# Mutating a Minibinder Against Nucleoid-Associated Protein CAY53_04355

A lysine on a helix stands out among the many hydrophobic residues of this site on the target, the bacterial nucleoid-associated protein CAY53_04355. A 68-residue minibinder meets the site mainly through two helices. All structures here are predicted, and the binding outcomes are computed from them rather than measured.

Target sequence: MPPPWTASTATCRRKTTNNPKRGPIMDMMNLMKQAQQLQQNLKSMQEELADREVTGTAGAGMVTATFNGRIELVGLHIDPELITPANARMLGDLLSAAVNDGLGKAKDMAKSEMGRLTGGINIPGLF

Starting binder: MSVIKRFINKVIRKILEENPDDSDPELRRRILKKAARKVAEALRKFFENPEYSDADAEADFDKALKAL

Predicted complex (target, then binder):
């Protein structure tokens, strides 16, 4: 199974035996290469987060809100029985609860996926 | 309904901009509760008034978003 990077970045404590002697120019070229690879990996991570979905629910499923790993609402379902004047307050409450539930799950999923993809390093500003 | 999805996404984006590290979860819950009540109100208008359109709802949501 190929590693996700050409550099040892899965954990800070990972050690490799492939550390050849390098001059200052070769070190700078490798650093630029690592930066380019990191940028590509971050782009791929954002795309993978967008492909993962979770669902928040309320009212025994009468309201469901689907979020992706980029914390975007991509689906919303409301039981048609709930859409009446008599249920207006309950609809508002269930909608709020479902969105809060889904948002929390989406944040947890995004944090978990970022941890998996970065080997436990949290990248600020990604969310 | 796509207009509702767009509104909720705008609300979430506003929360993330004003509270980027989620340091105040009660602020998030209050804003989402207000937004959800506006959505419920719009759904009731769609049910009660056949002439209430997506454009009308988007105008109401834009006004509500400024008030948040």
């Amino acid at each position: 199974m190929p590693p996700p990077w050409t550099a040892s970045t899965a954990t800070c404590r990972r050690k490799t035996t492939n550390n050849p002697k390098r001059g200052p120019i070769m070190d700078m070229m490798n650093l630029m290469k690592q930066a380019q690879q990191l940028q590509q990996n971050l782009k791929s991570m954002q795309e993978e987060l967008a492909d993962r979905e979770v669902t928040g629910t309320a009212g025994a499923g009468m309201v469901t809100a689907t979020f992706n790993g980029r914390i975007e609402l991509v689906g919303l379902h409301i039981d048609p029985e709930l859409i009446t004047p008599a249920n207006a307050r309950m609809l508002g409450d269930l909608l709020s609860a479902a969105v809060n539930d889904g948002l929390g799950k989406a944040k947890d999923m995004a944090k978990s996926e970022m941890g998996r993809l970065t080997g436990g390093i949290n990248i600020p500003g990604l969310f | 309904m796509s207009v509702i999805k767009r509104f909720i996404n705008k609300v979430i984006r506003k929360i993330l901009e004003e509270n980027p590290d989620d340091s105040d979860p009660e602020l998030r819950r209050r804003i989402l509760k207000k937004a959800a009540r506006k959505v419920a109100e719009a759904l009731r208008k769609f049910f009660e008034n056949p002439e209430y359109s997506d454009a009308d709802a988007e105008a109401d949501f834009d006004k509500a978003l400024k008030a948040l």

Each candidate is made from, and compared with, the incumbent: the best design so far. All mutations are in the binder.

## Candidate 1

Q: Is arginine 28 to glutamate likely to harm binding?

A: No, a large benefit is predicted. On helix 2, Arg28 hydrogen-bonds to target Asn100 and touches Leu103, but brings positive charge near target Lys107. Glu28 forms a salt bridge with that lysine, probably turning repulsion into attraction. This becomes the incumbent.

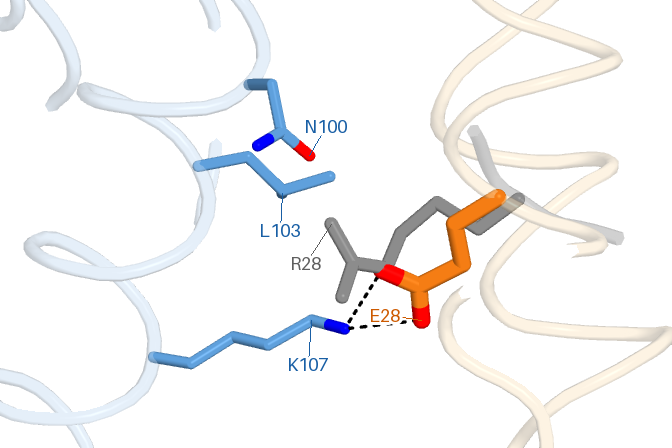
Arginine 28 (gray) to glutamate (orange), with target Asn100, Leu103 and Lys107 in blue. Dashes in these pictures mark polar contacts in a single prediction; only those that persist from model to model count as bonds in the text.

## Candidate 2

Q: Does predicted binding survive isoleucine 12 to alanine, arginine 29 to tryptophan and lysine 33 to isoleucine intact?

A: No, it weakens greatly, and the binder cannot be placed reliably. Ile12, on helix 1, rests against target Phe67, while the other two, on helix 2, only graze the target. Lost hydrophobic packing at position 12 is a plausible but unisolated cause.

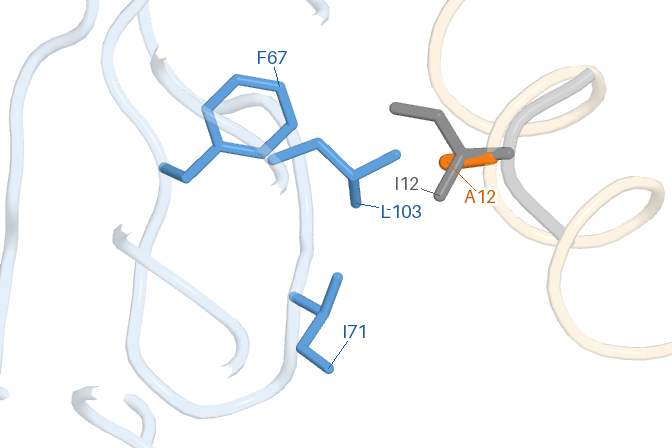
Isoleucine 12 to alanine, overlaid on the incumbent's pose, with target Phe67, Ile71 and Leu103.

## Candidate 3

Q: Does glutamate 48 to phenylalanine leave predicted binding unchanged?

A: Yes, roughly. Glu48, on helix 2, skims target Pro85, whereas the ring covers the target loop from Ile83 to Pro85. Binder Lys5 and Leu43 lose contacts, perhaps cancelling the gain. The incumbent stays.

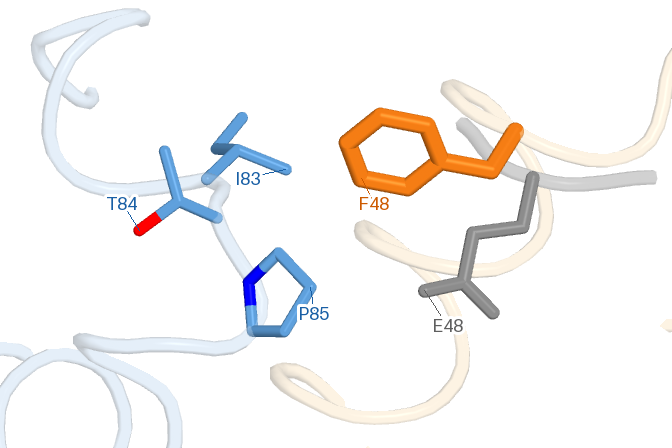
Glutamate 48 to phenylalanine, beside target Ile83, Thr84 and Pro85.

## Candidate 4

Q: True or false: isoleucine 8 to leucine would boost predicted affinity.

A: True, it rises. Both side chains reach from helix 1 to target Leu73. Leucine's shape or greater liking for helices may help, but the contacts do not explain the gain. The mutation is kept.

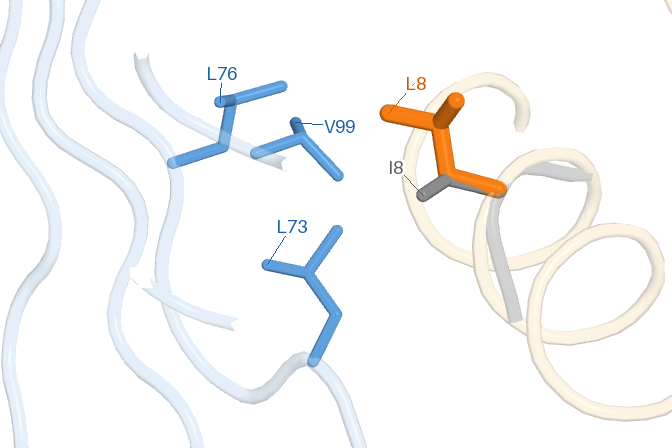
Isoleucine 8 to leucine, with target Leu73, Leu76 and Val99.

## Candidate 5

Q: Are isoleucine 12 to glutamate, aspartate 22 to threonine and glutamate 28 to serine together likely to be harmful?

A: Yes, likely very harmful, with no dependable binding arrangement. The mutations remove the salt bridges from binder Asp22 and Glu28 to target Lys107, and from Asp22 to target Lys111. They also put a charge where Ile12 meets target Phe67. Any of these could contribute.

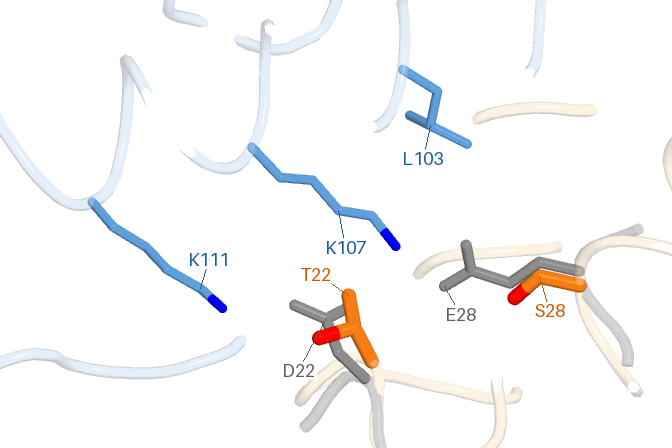
Aspartate 22 to threonine and glutamate 28 to serine, overlaid on the incumbent's pose, with target Leu103, Lys107 and Lys111.

## Candidate 6

Q: Does modelled binding survive glutamate 28 to arginine intact?

A: No, it weakens sharply. Arginine regains target Asn100 and Leu103 but again faces the like charge of Lys107, and binder Asp22 loses its bridge to target Lys111. Charge apparently outweighs the recovered contacts.

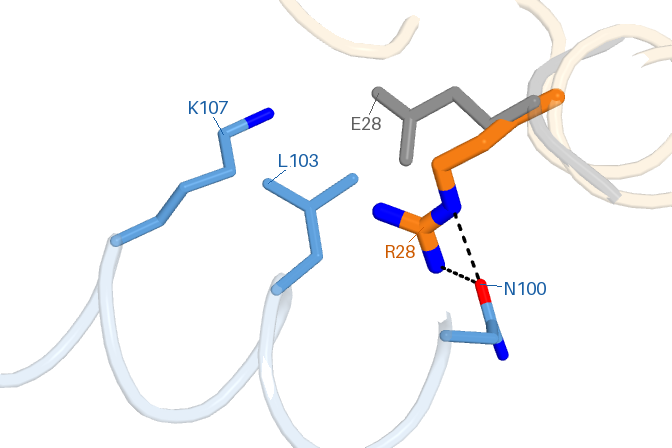
Glutamate 28 to arginine, near target Asn100, Leu103 and Lys107.

## Candidate 7

Q: Do aspartate 22 to threonine, alanine 36 to glycine and arginine 44 to isoleucine leave binding unchanged?

A: No, predicted binding goes up. In a binder loop, Thr22 replaces salt bridges with a hydrogen bond to target Lys107. On helix 2, Gly36 gives up most of alanine's packing against target Gly92, Leu95 and Ser96. Ile44 keeps target Pro85 and adds Thr84 and Ala88, a patch that plausibly suits a nonpolar side chain. Binder Ile15 also gains target Leu103. Credit cannot be divided, and all three mutations carry forward.

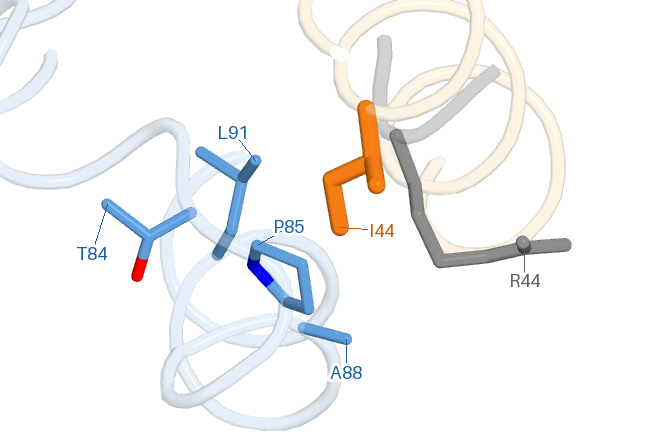
Arginine 44 to isoleucine, with target Thr84, Pro85, Ala88 and Leu91.

## Candidate 8

Q: True or false: methionine 1 to tryptophan, glycine 36 to serine and phenylalanine 47 to valine would boost affinity.

A: False; computed affinity falls steeply. At the binder's tip, Trp1 loses methionine's contact with target Leu76. Ser36 meets target Leu95 and hydrogen-bonds to the Ser96 backbone, while the smaller Val47 still touches target Ile83. The loss at Leu76 is one suspect among several.

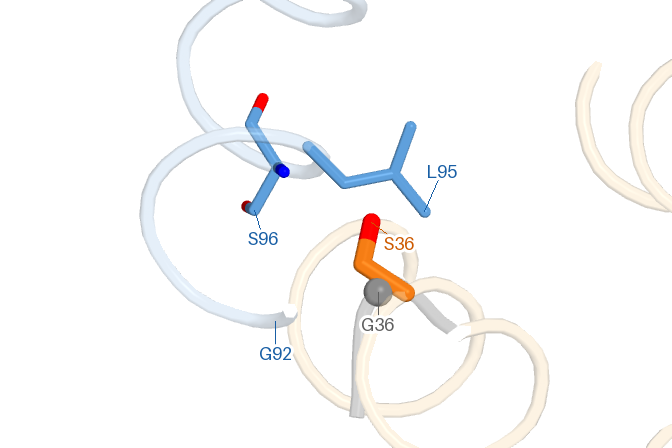
Glycine 36 to serine, beside target Gly92, Leu95 and Ser96.

## Candidate 9

Q: Is lysine 5 to isoleucine likely to harm binding?

A: No, it is likely neutral. This helix 1 position trades a hydrogen bond to the backbone of target Val74 for packing against Leu73, apparently an even exchange. The incumbent keeps lysine.

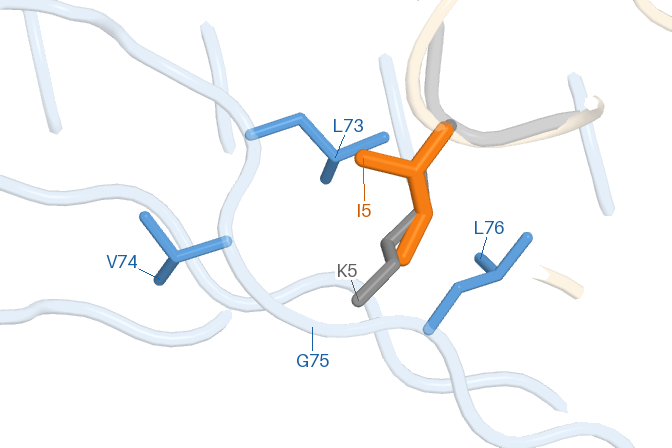
Lysine 5 to isoleucine, along target Leu73 through Leu76.

## Candidate 10

Q: Does predicted binding survive asparagine 9 to methionine, isoleucine 15 to methionine and phenylalanine 47 to tryptophan intact?

A: No, it weakens. On helix 1, Met9 touches target Glu72 and Leu73 but cannot supply asparagine's hydrogen bond to the Leu73 backbone, and Met15 scarcely reaches target Leu103. Trp47 adds a hydrogen bond to the backbone of target Ile83, seemingly too little compensation. No single mutation can be blamed.

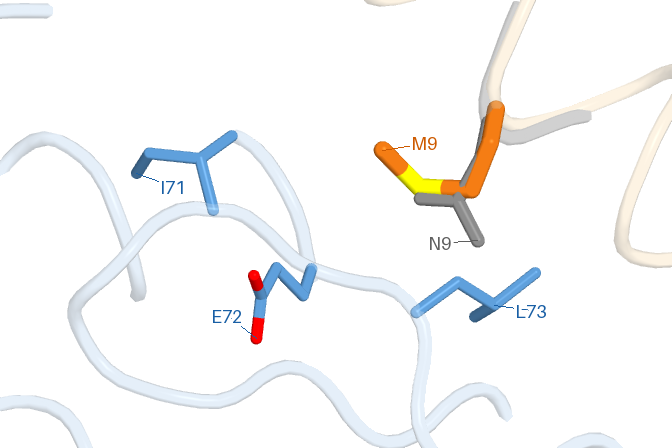
Asparagine 9 to methionine, with target Ile71, Glu72 and Leu73.

## Candidate 11

Q: Does lysine 5 to tryptophan leave binding unchanged?

A: No, modelled binding goes down. The ring lies along target Val74, Gly75 and Leu76, without lysine's hydrogen bond. Isoleucine loses that bond harmlessly, so bulk is the likelier problem.

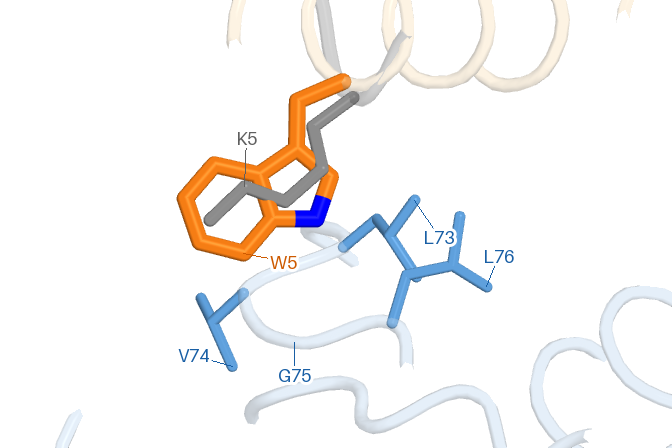
Lysine 5 to tryptophan, along target Leu73 through Leu76.

## Candidate 12

Q: True or false: leucine 32 to glycine would boost affinity.

A: False; predicted affinity drops. Leu32, on helix 2, nestles against target Val99 and Asn100. Glycine offers only a backbone hydrogen bond to target Ser96, probably leaving a gap and perhaps loosening the helix.

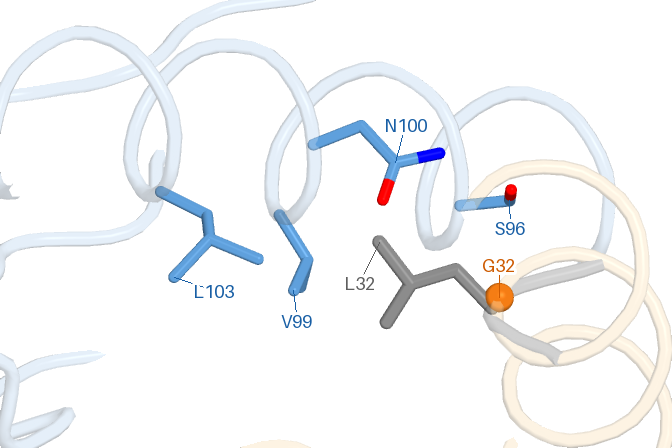
Leucine 32 to glycine, with target Ser96, Val99, Asn100 and Leu103.

## Candidate 13

Q: Is arginine 13 to tyrosine likely to be harmful?

A: No, likely neutral. Arg13, on helix 1, hydrogen-bonds to the backbone of target Ile71, while tyrosine finds no lasting partner. That bond appears dispensable, but the incumbent stays.

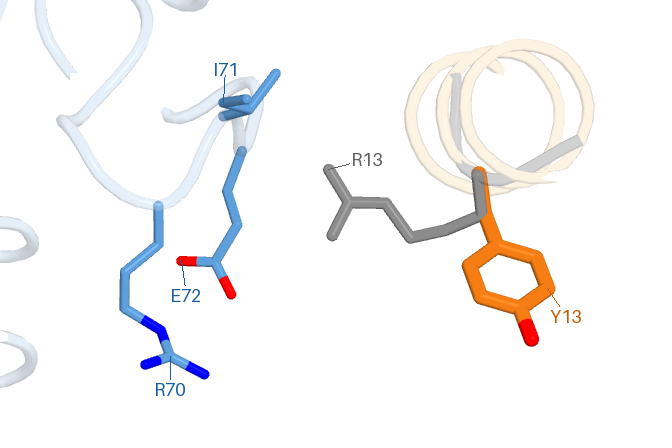
Arginine 13 to tyrosine, near target Arg70, Ile71 and Glu72.

## Candidate 14

Q: Does computed binding survive leucine 32 to histidine intact?

A: No, it weakens greatly. Histidine hydrogen-bonds to target Asn100 but leaves Val99, and binder Ile15 and Thr22 lose their contacts with target Leu103 and Lys107. As with glycine, a hydrogen bond seems a poor substitute for hydrophobic fit.

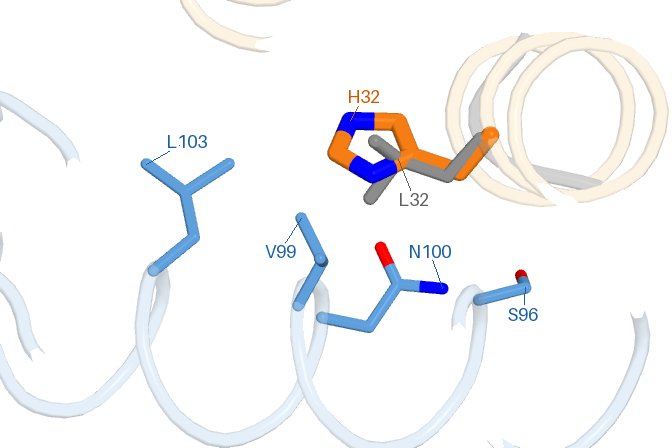
Leucine 32 to histidine, with target Ser96, Val99, Asn100 and Leu103.

## Candidate 15

Q: Does methionine 1 to phenylalanine leave binding unchanged?

A: No, predicted binding goes far down. Phe1 fails to hold target Leu76, and binder Ile15 slips off target Leu103. Methionine's slender, flexible chain may fit where a ring cannot.

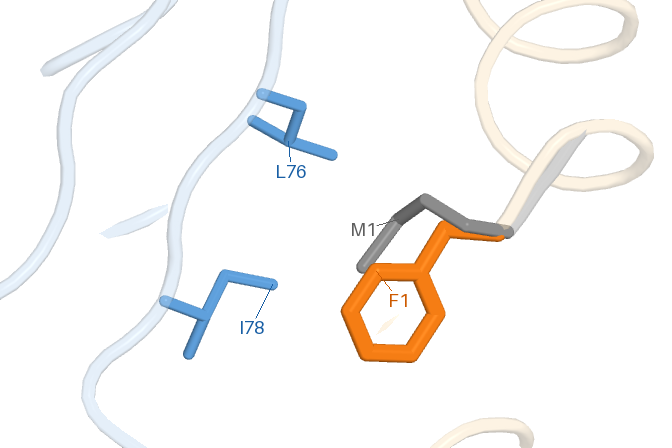
Methionine 1 to phenylalanine, with target Leu76 and Ile78.

## Candidate 16

Q: True or false: methionine 1 to leucine, arginine 13 to tyrosine and threonine 22 to glutamine would boost affinity.

A: False; expected affinity falls sharply. Leu1 loses target Leu76, Tyr13 loses target Ile71, and Gln22 touches target Lys107 without threonine's hydrogen bond. Tyr13 alone is neutral, so suspicion falls on the others, especially position 1, where every replacement tried loses the same contact.

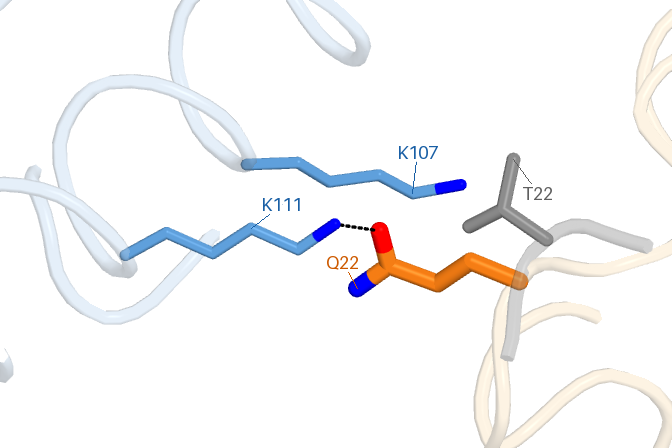
Threonine 22 to glutamine, near target Lys107 and Lys111.

## What the target wants

Candidate 7 is the best overall, with predicted binding far better than the start. It carries Leu8, Thr22, Glu28, Gly36 and Ile44.

Final binder: MSVIKRFLNKVIRKILEENPDTSDPELERRILKKAGRKVAEALIKFFENPEYSDADAEADFDKALKAL

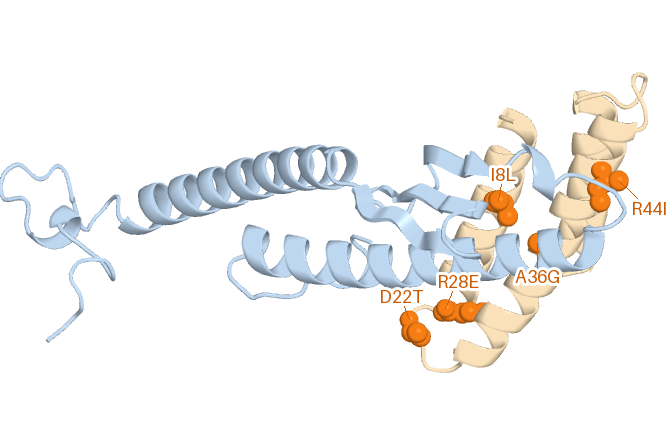
The final complex, with the target pale blue, the binder pale orange and side chains that differ from the start as orange spheres.

The predictions favor an acidic residue at binder position 28 facing target Lys107, methionine at 1 against target Leu76, and leucines at 8 and 32 against target Leu73 and Val99, respectively.

With support only from combined mutations, they also favor binder Ile12 on target Phe67, binder Asn9 bonding to the target's strand, and binder Ile44 beside target Pro85. Binder Val39, Ala40, Leu43 and Phe47 complete the hydrophobic face, while positions 5, 13 and 48 tolerate some change.

They disfavor arginine at 28, glycine or histidine at 32, tryptophan at 5 and rings at 1. Added contacts alone do not ensure better predicted binding; matching charge and fitting hydrophobic shape appear to matter more.